# Single edits to a nanobody against a bacterial c-type cytochrome

A tryptophan in a loop of the target, a c-type cytochrome from a Chloroflexota bacterium, lay at the site studied here, ringed by side chains of a 125-residue nanobody. All structures and binding outcomes below came from computation, not experiment.

Target sequence: MLSATAKWGFALILVLLLTGCADWSEFSRRVENPYPGDVAVVARGNTLYVAQGCAVCHGEKGAGNGPEAARLPVPPPDFTNRERMITRSDPDLFWAIVRGRERGQMPAYAEKLSENEIWDLVNYLRSLYQ

Starting binder: QVQLQESGGGTVQPGGSLKLSCSAAPEIASRIVAYGWFRQAPGQEREFVAGILRDGDNTYYADSVKGRFTISRDNAMNAVYLQMNSVKAEDTAVYYCAALAVRFSRGSGRLYDYWGQGTQVTVSS

Residues are numbered sequentially along each chain, not by an antibody scheme. In the starting model, target Trp24 and Phe27 met both the binder's framework and its binding loops (CDRs), while target Asp23 and Arg30 formed salt bridges with binder Arg46 and Asp63, respectively. Each trial edited one binder residue and was compared with the working design, the best up to that point.

## 1. Y60W

Binder Tyr60, in CDR2, rested against target Phe27, Arg30 and Val31 and hydrogen-bonded to Glu115. Y60W was predicted to leave the binder holding the target much less tightly. No reliable complex emerged, possibly because the larger indole did not fit.

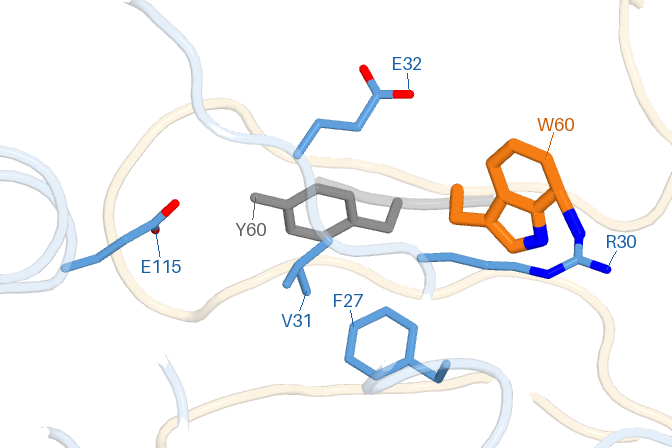
Y60W near target Phe27, Arg30, Val31 and Glu115, with the old side chain gray, the new one orange and target residues blue. In every panel, a dashed line is a polar contact in that particular model; only those that persist from model to model count as bonds in the text.

## 2. G36Y

This trial examined G36Y in CDR1, where the glycine only grazed target Trp24. Predicted binding was greatly diminished. The variant had no dependable pose, suggesting too little room for a ring beside the tryptophan.

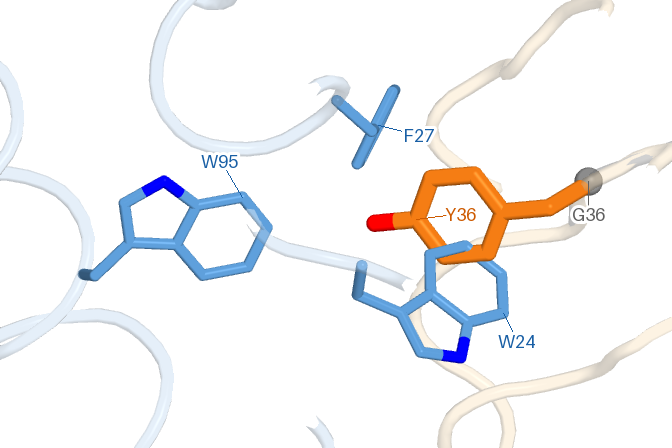
G36Y laid onto the earlier design's pose, with target Trp24, Phe27 and Trp95.

## 3. L53F

Binder Leu53, in CDR2, contacted target Phe27, Phe94, Trp95 and Glu115. L53F appeared beneficial to predicted binding and entered the working design. Phenylalanine kept these partners and added Val31, probably filling the aromatic hollow more completely.

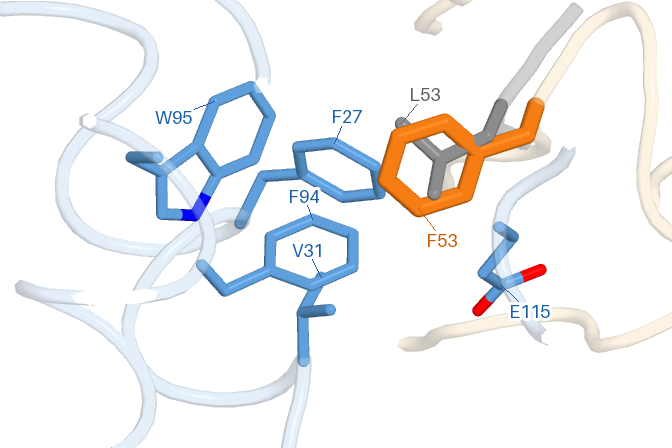
L53F among target Phe27, Val31, Phe94, Trp95 and Glu115.

## 4. G51F

Binder Gly51, in CDR2, lay at the edge of contact with target Phe27. Variant G51F was predicted to lower affinity. The ring reached target Trp24, Val31 and Trp95, but the binder shifted, losing its Ala34 contact with target Phe27 and its Phe38 and Arg46 contacts with target Asp23. The added bulk seemed to cost more than it supplied.

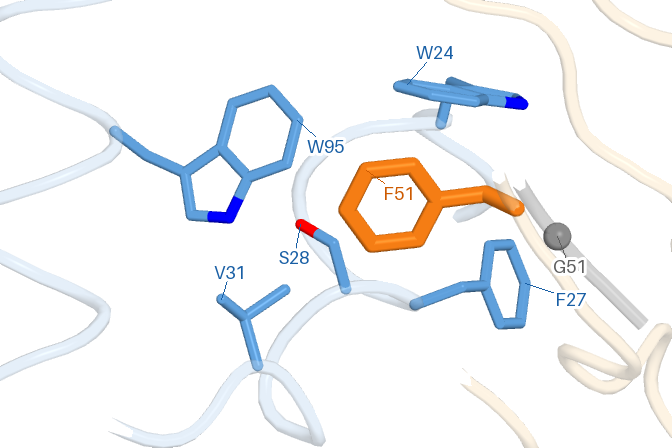
G51F with target Trp24, Phe27, Val31 and Trp95.

## 5. Y60R

Y60R replaced the tyrosine lying across target Phe27, Arg30 and Val31. Placed in the working design, it shifted predicted binding very unfavorably. Arginine touched target Phe27, Arg30 and Glu32 and hydrogen-bonded to the Arg30 backbone, but lost Val31 and Glu115. A positive charge may have suited this partly nonpolar surface poorly, especially beside another arginine.

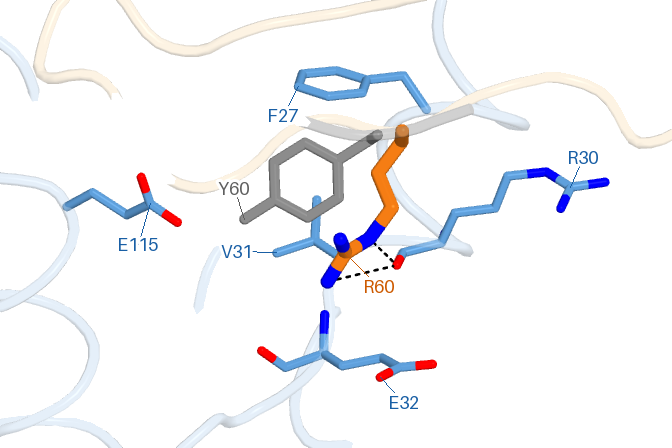
Y60R with target Phe27, Arg30, Val31, Glu32 and Glu115.

## 6. F53Y

F53Y added a hydroxyl to the ring set among target Phe27, Val31, Phe94, Trp95 and Glu115. By prediction, it left the binder far more loosely attached. No convincing pose was obtained. The hollow may have lacked the space or a polar partner for a buried hydroxyl.

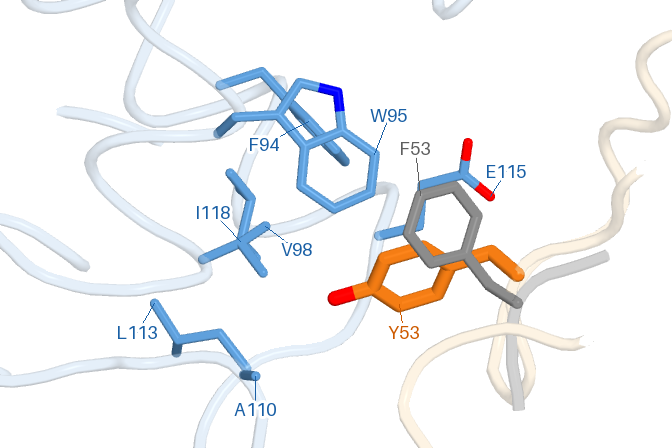
F53Y with target Phe94, Trp95, Val98, Leu113 and Glu115.

## 7. Y60I

Here Y60I was examined, replacing the tyrosine that covered target Phe27, Arg30 and Val31 and bonded to Glu115. Predicted binding was essentially unaffected, and Tyr60 stayed. Isoleucine kept the packing without the hydrogen bond, implying that nonpolar cover mattered more than the hydroxyl.

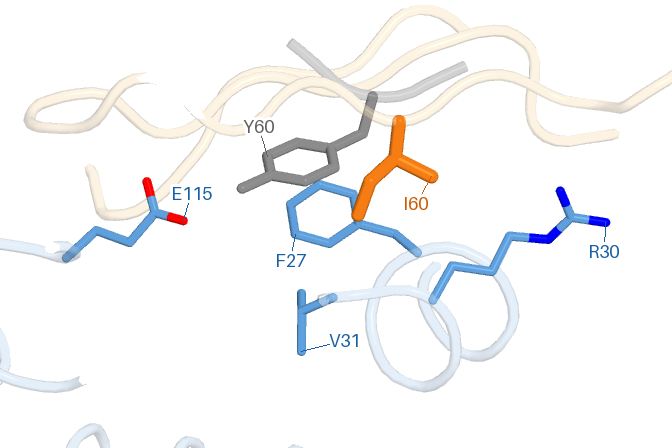
Y60I with target Phe27, Arg30, Val31 and Glu115.

## 8. G36D

G36D put a carboxylate where the binder's glycine skimmed target Trp24. It appeared strongly detrimental to computed binding. The complex could not be placed reliably; crowding and burial of a charge against aromatic rings were both plausible causes.

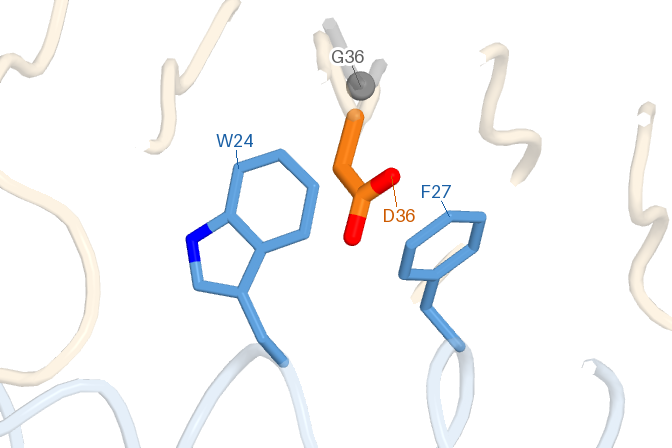
G36D laid onto the earlier design's pose, with target Trp24 and Phe27.

## 9. G107F

Binder Gly107, in CDR3, scarcely met target Pro107. Variant G107F was classed as affinity-enhancing in the model and joined L53F in the working design. The ring lay against target Gln105, probably covering loop surface that glycine had left open.

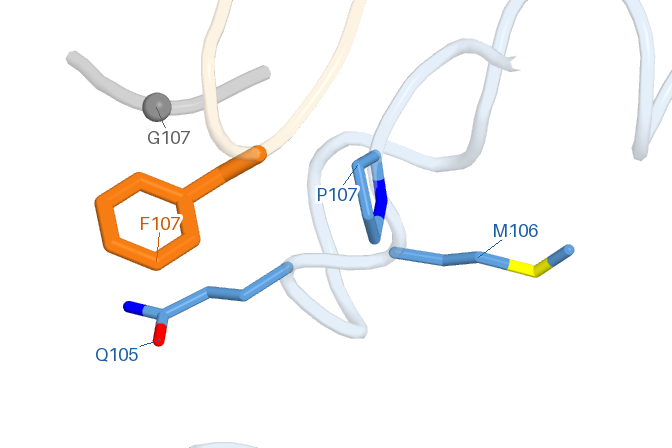
G107F with target Gln105, Met106 and Pro107.

## 10. G36V

G36V gave a small branched side chain to the glycine bordering target Trp24. In the working design, it moved predicted binding unfavorably. Valine touched target Trp24 and Phe27, and binder Arg110 gained a salt bridge to target Glu102. However, binder Arg46 lost its bridge to target Asp23, and binder Gly109 its backbone bond to target Arg99. As with tyrosine and aspartate, the likely problem was lack of space.

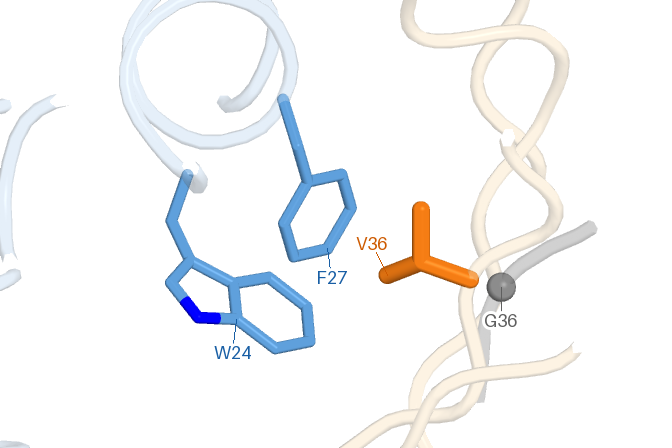
G36V with target Trp24 and Phe27.

## 11. I52L

Binder Ile52, in CDR2, had only a glancing contact with target Phe27. I52L was expected to leave the target bound about as tightly, and was not retained. Leucine stayed equally marginal, consistent with a minor role at the interface.

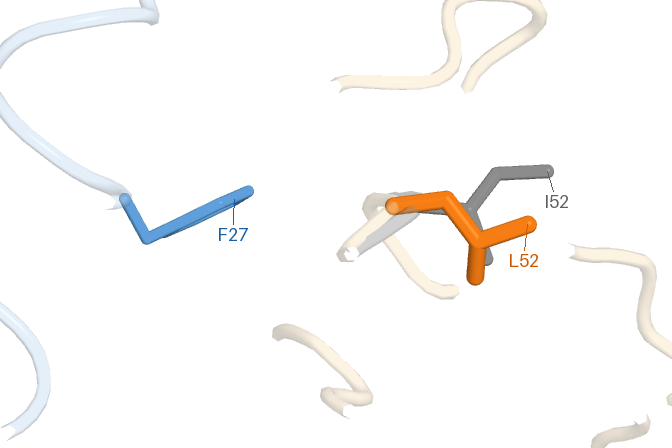
I52L with target Phe27.

## 12. Y60H

Y60H was examined next, at the tyrosine spanning target Phe27, Arg30, Val31 and Glu115. Modelled binding was diminished. Histidine kept only Phe27 and Val31. Since isoleucine had also lacked the Glu115 bond, the ring's polarity and its lost packing on Arg30 were likelier causes.

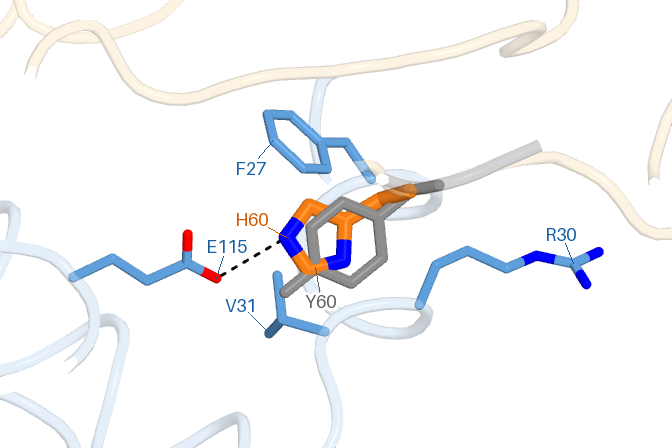
Y60H with target Phe27, Arg30, Val31 and Glu115.

## 13. D113L

Binder Asp113, in CDR3, both touched and hydrogen-bonded to target Trp24. D113L appeared detrimental to predicted binding. Leucine kept the contact but not the bond, while binder Ala98 and Phe104 parted from target Trp24 and Glu111, respectively. Either the missing polar group or a disturbed CDR3 could have been responsible.

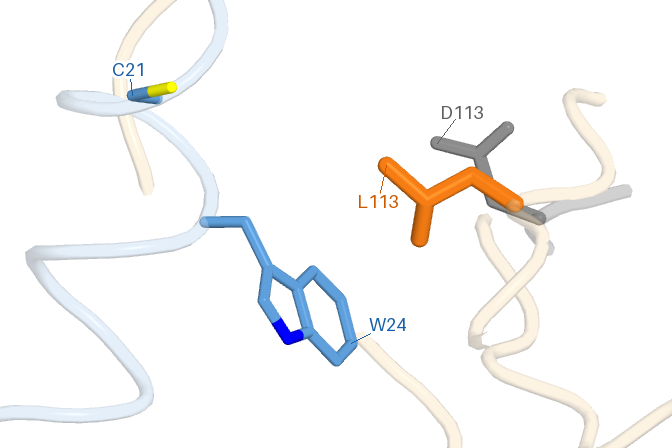
D113L with target Cys21 and Trp24.

## 14. Y60D

Y60D placed a short acid at the position covering target Phe27, Arg30, Val31 and Glu115. The variant was computed to be strongly affinity-lowering. It yielded no trustworthy pose. Aspartate offered little nonpolar surface and may have been repelled by target Glu115.

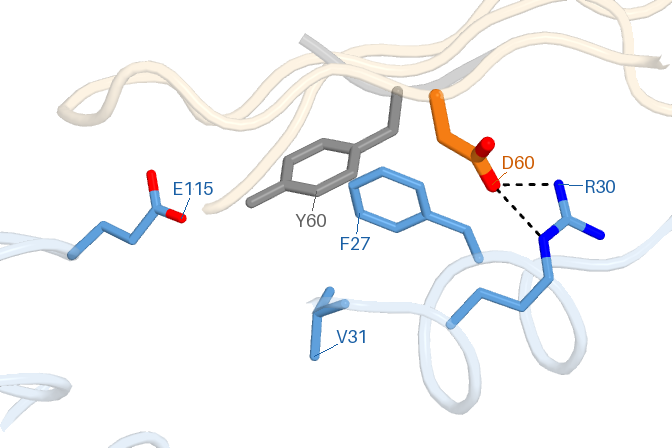
Y60D with target Phe27, Arg30, Val31 and Glu115.

## 15. L100D

Binder Leu100, in CDR3, nestled against target Cys21, Trp24 and Trp95. L100D, introduced into the working design, shifted predicted binding unfavorably. Aspartate retained only Trp24, and binder Phe38 and Arg46 lost their hold on target Asp23. Though shaped much like leucine, it probably paid a price for bringing charge into a hydrophobic recess.

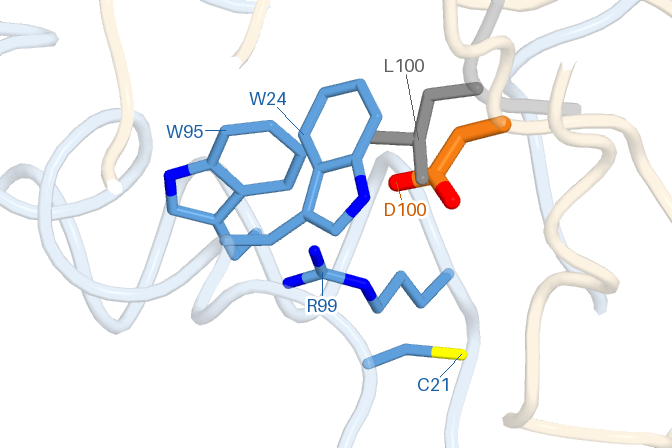
L100D with target Cys21, Trp24, Trp95 and Arg99.

## 16. V102L

Binder Val102, in CDR3, just brushed target Ala108 and Ala110. V102L was predicted to leave the binder gripping more tightly, and it was carried forward. The longer leucine reached target Arg99, which may explain the gain. Binder Asp113 lost its hydrogen bond to target Trp24, so that bond seemed dispensable here.

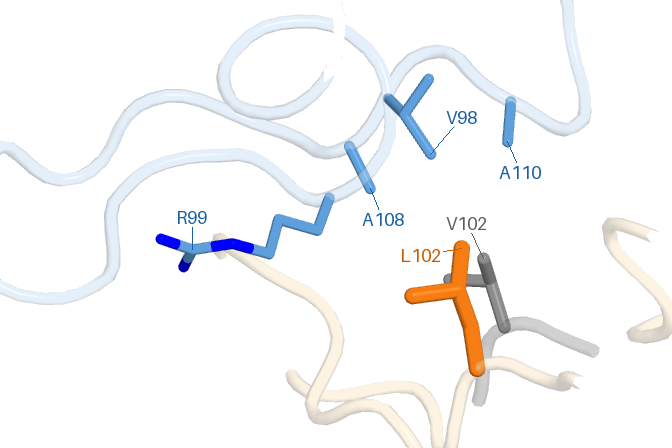
V102L with target Val98, Arg99, Ala108 and Ala110.

## 17. L100V

This trial examined L100V, shortening the leucine held by target Cys21, Trp24 and Trp95. Predicted binding was sharply diminished. No credible pose was found. Valine fared worse than aspartate, suggesting that leucine's reach and branching pattern mattered as well as its hydrophobicity.

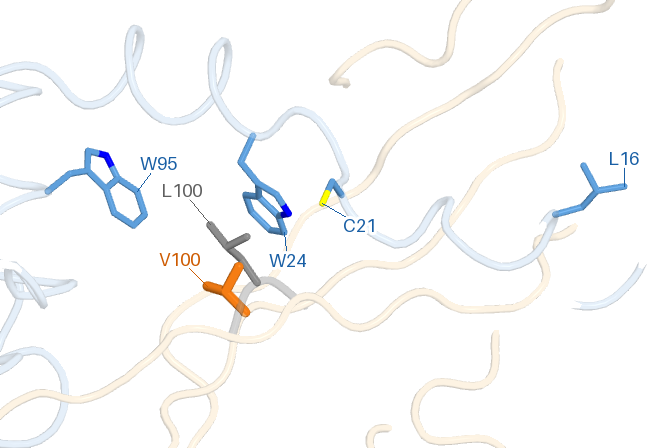
L100V with target Leu16, Cys21, Trp24 and Trp95.

## 18. R103G

Binder Arg103, in CDR3, made no persistent contact with the target. R103G appeared beneficial to modelled binding and was kept. Glycine made no lasting contact either. Binder Val33, Tyr60 and Leu102 gained contacts with target Ala110, Glu115 and Ala108, respectively, while binder Ser108 left target Gly100, Arg101 and Glu102. A more flexible loop may have settled differently, but the contacts did not establish a cause.

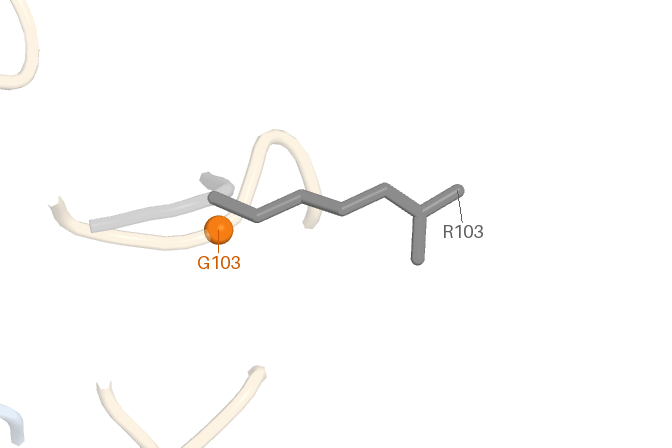
R103G, with no target residue close enough to be drawn.

## The final design

The best design carried L53F + V102L + R103G + G107F. Its interface was modelled with confidence, and it was predicted to bind far better than the starting nanobody.

Final binder: QVQLQESGGGTVQPGGSLKLSCSAAPEIASRIVAYGWFRQAPGQEREFVAGIFRDGDNTYYADSVKGRFTISRDNAMNAVYLQMNSVKAEDTAVYYCAALALGFSRFSGRLYDYWGQGTQVTVSS

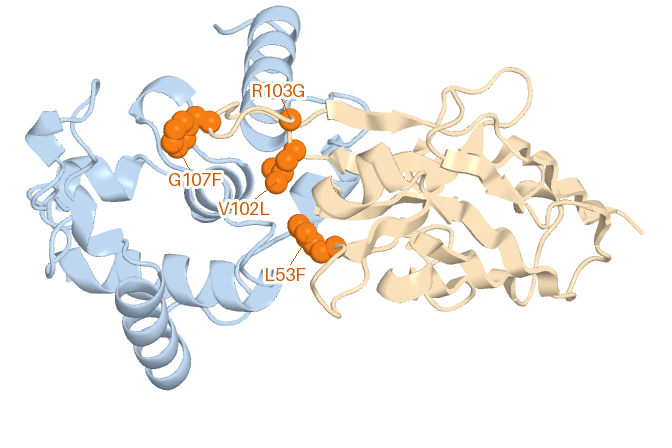
The final complex, with the target pale blue, the binder pale orange and side chains that differ from the start as orange spheres.

## What the predictions favor

The predictions favored a close nonpolar fit to the target's Trp24, Phe27, Phe94 and Trp95. Binder position 53 did best with phenylalanine, without a hydroxyl, and position 100 with leucine rather than valine or aspartate. Position 60 accepted tyrosine or isoleucine over target Phe27, Arg30 and Val31, but not tryptophan, histidine or either charged residue tried. Position 113 preferred aspartate to leucine.

Added bulk was favored in CDR3, where binder Leu102 finally met target Arg99, Ala108 and Glu111, and binder Phe107 covered target Gln105, Met106 and Pro107. Glycine was preferred to arginine between them, at position 103.

Binder positions 36 and 51 were best left as glycine. Side chains there either prevented a stable modelled pose or made new contacts at the expense of existing ones. Those losses included the salt bridge from binder Arg46 to target Asp23, which was never edited directly but disappeared in several variants predicted to bind more weakly.